# Mutating a minibinder against a Clostridium SprT-like protein

Target, a SprT-like domain-containing protein from Clostridium: MIKWEVKTERYILNARNLIKNEFLKLLENNKNSFIINSLDEKSIKLSDSFIEKLFYLYDDSFFRGQLGKFIGDKIKFSISKRMTSAGGKTIYSKTVQGFNYEIRISLPVLNNFYLTNSEKRVSGLVVLDPIEALMIIMEHEICHVIEFNNYGQSNCKAYRFKKISREIFNHKGIYHEIPSRKSLSKENKSINISVGDKVKFSYKDKTYEGLVFNITKRATVMVLDSKGQYKDKKGNRYGKWYVPLSNLRK

Starting minibinder: SLYEEYSEEAYAFVSEEMAGTSEEDQARYMELYAEFLEALRELLEEADEDISEEDLRLDIEVLFQMYKAAVMRFAFGLDENGNLSRQ

The binder's third helix and following loop span the site. They meet target L39, the loop from Y114 to N117, and a sheet surface carrying F213, M222, Y230 and Y238, with K198 and K233 at the margins.

All structures and outcomes here are computed predictions, and real binding may differ. Each design adds binder mutations to the reference, the best sequence so far.

## M72→R

M72 lies against target V195, G196 and F213. With arginine there, the design ranks worse. Only the F213 contact survives, probably because a charged tip suits this nonpolar spot poorly.

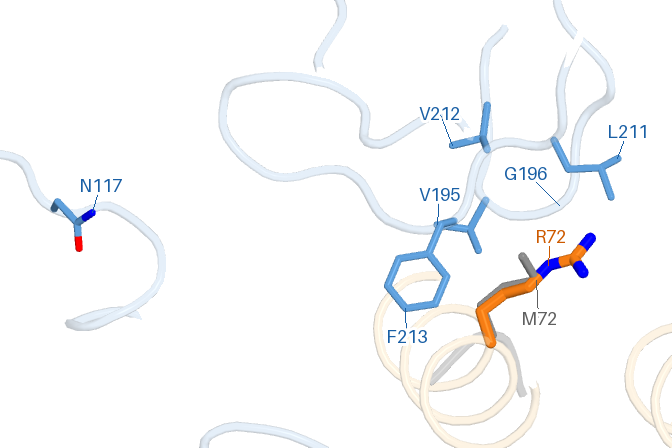
M72→R near target V195, G196 and F213, with the old side chain gray, the new one orange and target residues blue. These views use one predicted model apiece and draw its polar contacts as dashes; the text goes by what most predictions agree on, which may be fewer bonds.

## E17→F, K68→T, E80→L, R86→G

R86 hydrogen-bonds to target Q229 and rests on Y230. The others graze the target: E17 at L211 and K234, K68 at S194 and V195, E80 at L128. This design ranks far worse and has no reliable pose. Losing the arginine may matter, but the mutations cannot be separated.

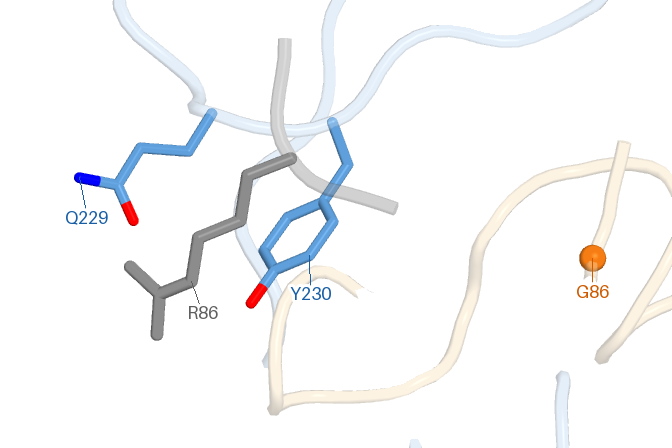
R86→G overlaid on the reference pose, beside target Q229 and Y230.

## Y67→M, K68→L

Y67 leans on target L39, while K68 skims S194 and V195. The pair ranks far worse, leaving the binder's placement uncertain. Either the lost ring or the lost charge could be responsible.

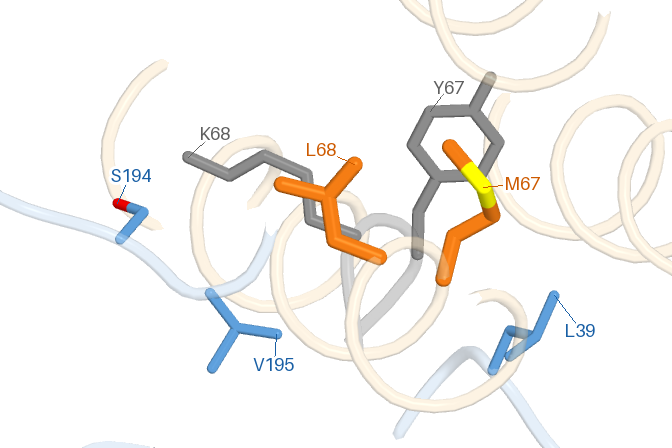
Y67→M and K68→L with target L39, S194 and V195.

## F76→K

F76, in the third helix, nestles among target F213, M222, D232 and Y238. Lysine ranks far worse, and no dependable complex emerges. This largely hydrophobic pocket likely favors a ring over a flexible, charged chain.

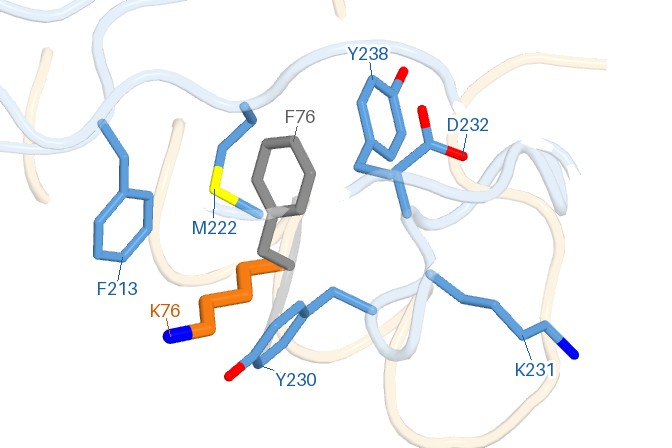
F76→K superimposed on the reference pose, among target F213, M222, D232 and Y238.

## R28→W, F36→I, E80→M, L84→A

R28 and F36 brush target L39, R28 also D40, and E80 lightly touches L128. L84 sits against target F213, M222, Y230 and K240. The result ranks far worse, without a trustworthy pose. Shrinking L84 is a plausible cause, though not an isolated one.

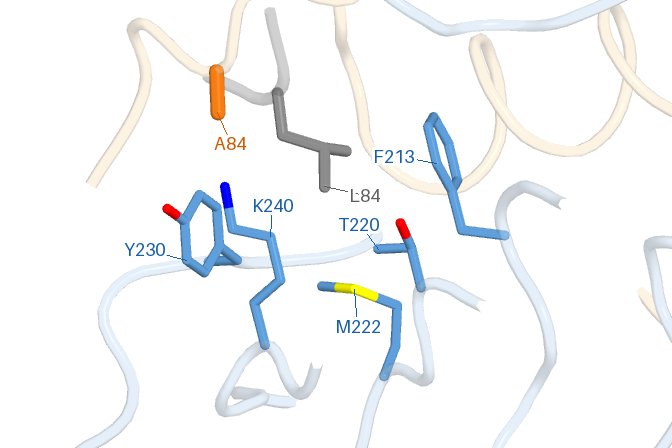
L84→A placed on the reference pose, with target F213, M222, Y230 and K240.

## F76→W, L84→V

These binder residues share target F213 and M222. Enlarging one while shortening the other ranks far worse, and the docking becomes unreliable. Both remain hydrophobic, which suggests that shape matters too.

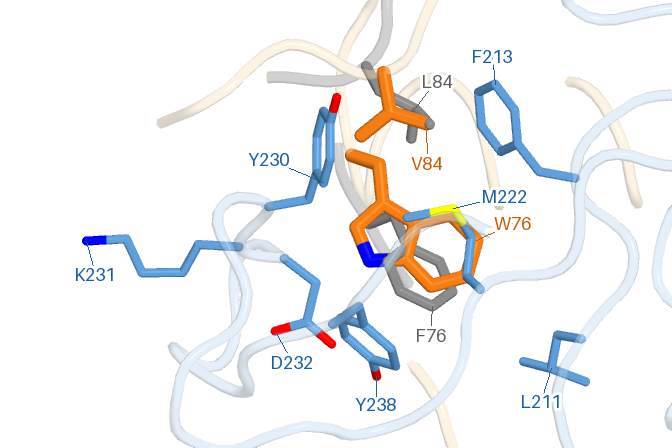
F76→W and L84→V near target F213, M222, Y230 and Y238.

## M66→D

M66, in the third helix, touches target L115. Aspartate ranks about the same, so the reference stays. The pose shifts, D66 pairs with target R181, and binder D59 pairs with target K182. Lost contacts at target L39 and D40 may cancel these gains.

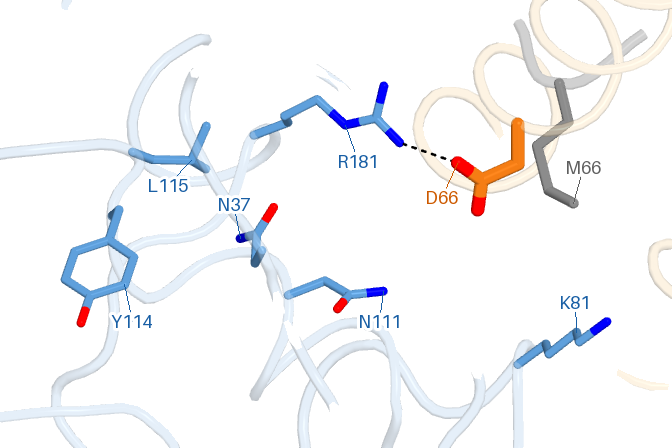
M66→D with target L115 and R181.

## R28→K, L84→P

R28 has only glancing contact with target L39 and D40, whereas L84 lies on the sheet. The combination ranks far worse and yields no credible pose. Proline shortens the side chain and restricts the backbone, making it the likelier culprit, though it is not tested alone.

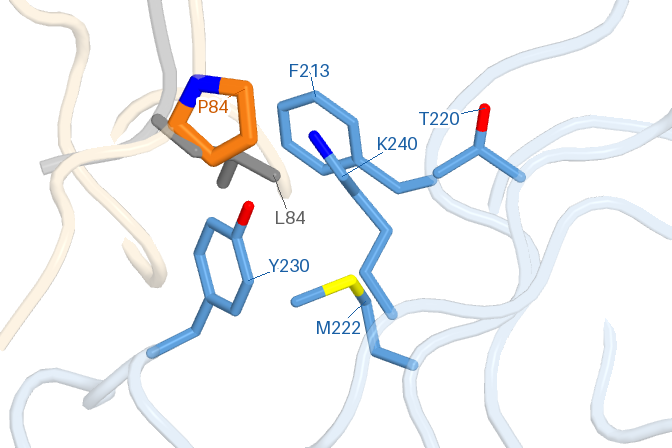
L84→P beside target F213, M222, Y230 and K240.

## A69→Q, A75→E

Both third-helix alanines hydrogen-bond through their backbones, A69 to target N117 and A75 to target K233. This design ranks better and becomes the reference.

In a shifted pose, Q69 only grazes target V195, F213 and N214. E75 keeps its backbone bond but approaches target D232, a like charge. Neither explains the gain well. It may come from the shift, which adds a hydrogen bond from binder K68 to target S194 and brings binder M72 onto target L211.

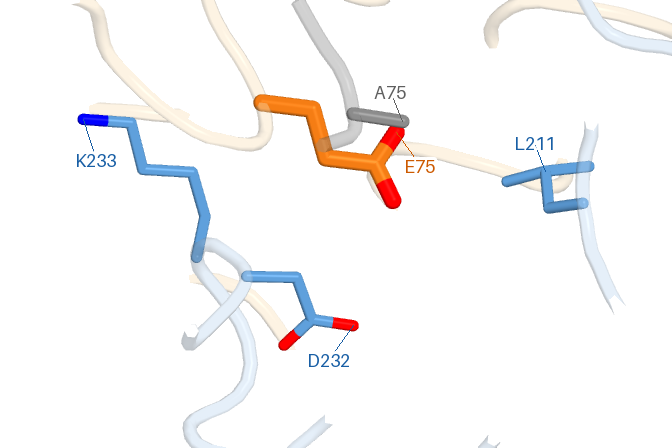
A75→E next to target D232 and K233.

## E35→R, L43→Y, Q69→L, L78→M

E35 and L43, in the second helix, make no lasting target contact. Q69 and L78 just reach target F213, with Q69 also near V195 and N214. The set ranks better, and all four are carried forward.

The pose moves again. L69 settles against target L115, T116, N117 and V195, restoring the backbone bond to N117. R35 hydrogen-bonds to the target backbone from L39 to E41, M78 rests on target F213, and Y43 stays uninvolved. Fuller packing probably helps, but no one mutation can take the credit.

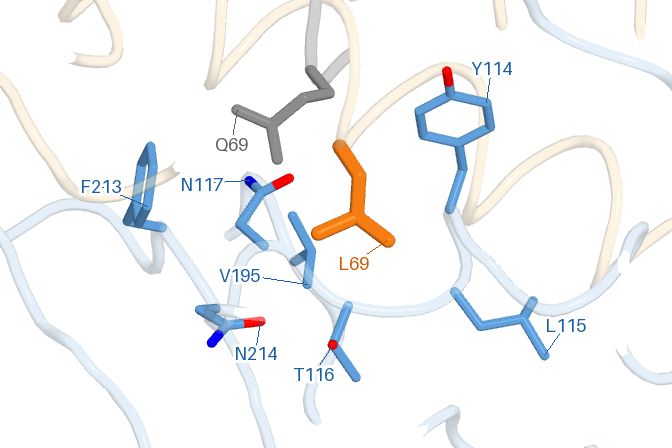
Q69→L among target L115, T116, N117 and V195.

## L69→I

L69 bridges target V195 and the L115 to N117 stretch. Its isomer ranks worse. I69 keeps the other partners but loses N117, including the backbone bond. Branching close to the backbone probably fits less well here, and it is also less favorable in a helix.

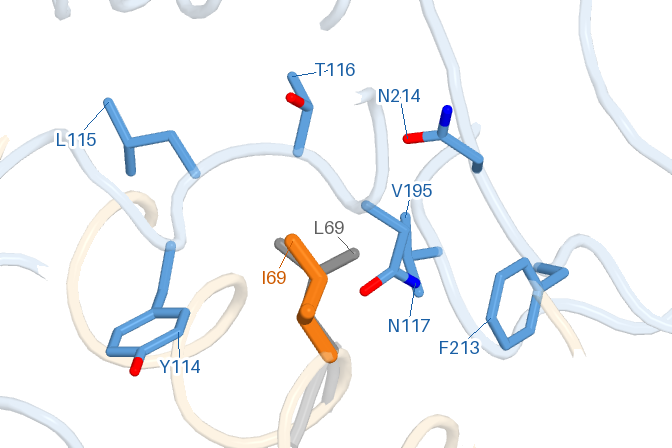
L69→I with target L115, T116, N117 and V195.

## E80→V

E80, in the binder's last loop, hardly reaches target L128. Valine ranks better and joins the reference. It contacts target F113, Y114 and L128, and its backbone bonds to K120. A small nonpolar group likely suits these neighbors better than a carboxylate. The earlier leucine and methionine came with other mutations, so they say little about size.

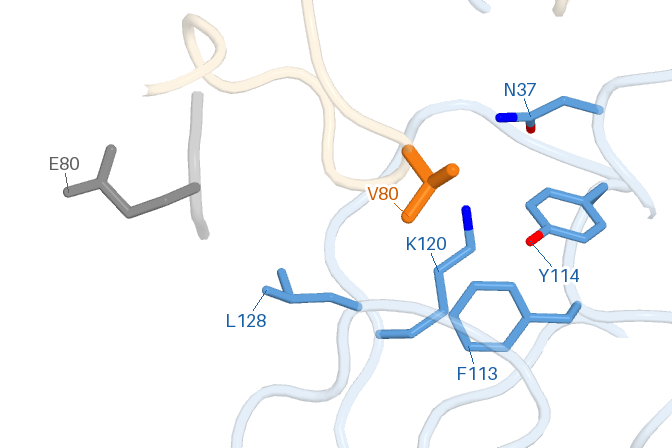
E80→V near target F113, Y114, K120 and L128, with the old binder overlaid on the new pose.

## E16→F

E16, in the first helix, forms a salt bridge with target K198. Phenylalanine ranks far worse. It finds no stable partner, suggesting that this charge pair is an important anchor.

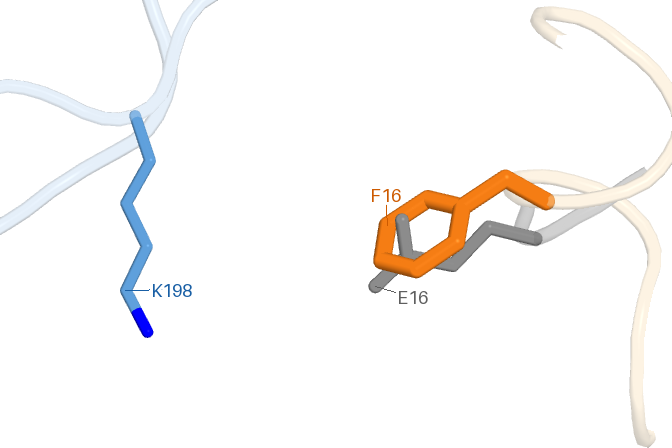
E16→F beside target K198.

## D25→N, E42→Q, F76→M, G82→P

D25 touches target K233, E42 has no steady partner, and F76 occupies its pocket. G82 makes backbone hydrogen bonds to target N117 and K240. Together the mutations rank worse.

N25 and Q42 change little, and M76 keeps target F213, M222 and Y238 but loses D232. P82 trades glycine's bonds for contact with target E41, while binder V80 loses target F113, Y114 and K120. Proline may disturb the loop, although the missing ring could also contribute.

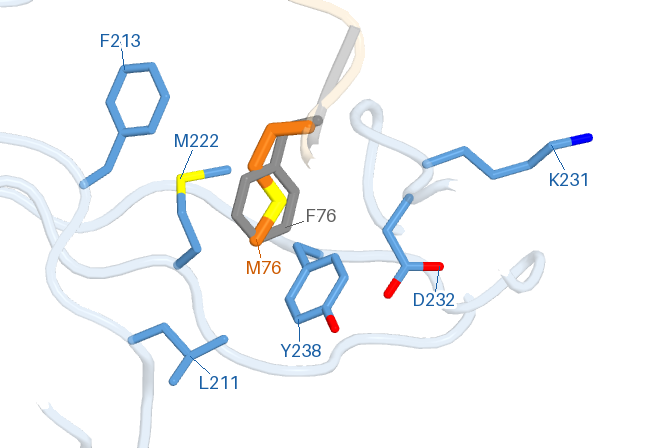
F76→M among target F213, M222, D232 and Y238.

## F74→L

F74, in the third helix, lies against target K233 and bonds to it through the backbone. Leucine ranks better and is kept. L74 scarcely touches that lysine, but binder M72 and F76 both gain target L211. The smaller residue may let the helix settle onto the sheet, though other contacts are lost and the explanation is tentative.

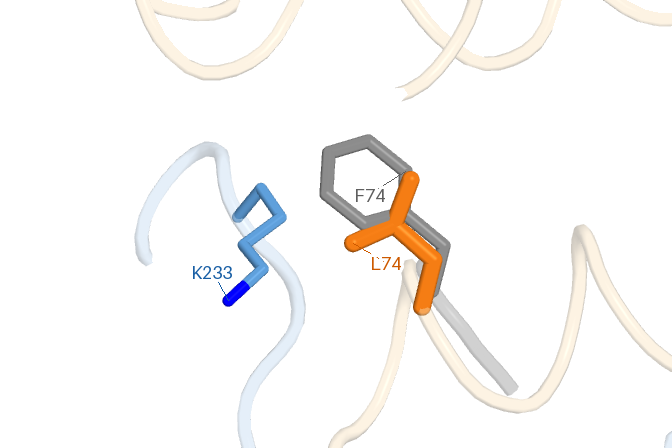
F74→L next to target K233.

## F76→V, Q87→R

F76 now touches target L211 as well as its original pocket. The terminal Q87 pairs its backbone with target Q229 and rests on Y230 and K231. This design ranks far worse, with no convincing pose. Valine probably underfills the pocket, but the arginine may share the blame.

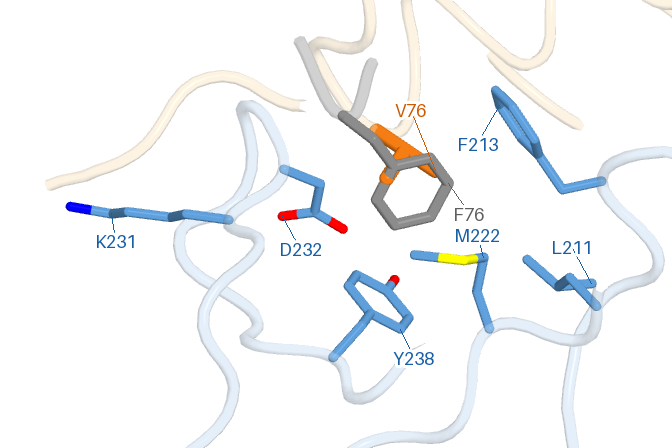
F76→V with target L211, F213, M222 and Y238.

## The final design

The best design overall is the one that introduces F74→L: SLYEEYSEEAYAFVSEEMAGTSEEDQARYMELYARFLEALREYLEEADEDISEEDLRLDIEVLFQMYKLAVMRLEFGMDVNGNLSRQ

It carries E35→R, L43→Y, A69→L, F74→L, A75→E, L78→M and E80→V. It ranks far better than the start, and its interface is predicted with confidence.

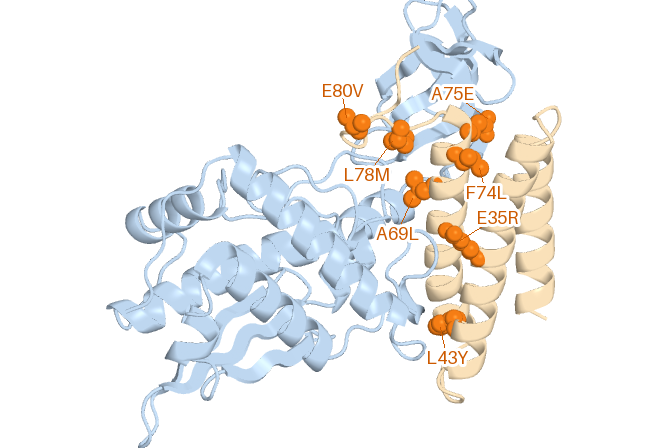
The final complex, with the target pale blue, the binder pale orange and the mutated side chains as orange spheres.

## What this target wants

The predictions favor hydrophobic coverage of the sheet around target L211, F213 and M222. Binder F76 is central, supported by M72, M78 and L84. Every design replacing F76 or L84 ranks worse, though only F76→K isolates either position.

Toward the target's L115 to N117 loop, leucine is preferred over isoleucine at binder 69. At the margins, the predictions favor an acid at binder 16 facing target K198, leucine over phenylalanine at 74, and valine over glutamate at 80, although V80's contacts do not persist in the final model. Backbone bonds from binder 69, 75 and 87 to target N117, K233 and Q229 complete the interface.

The models argue against positive charge at binder 72 or 76 and against replacing the acid at 16 with an aromatic ring. Less certainly, they disfavor shortening L84 or putting proline in the last loop.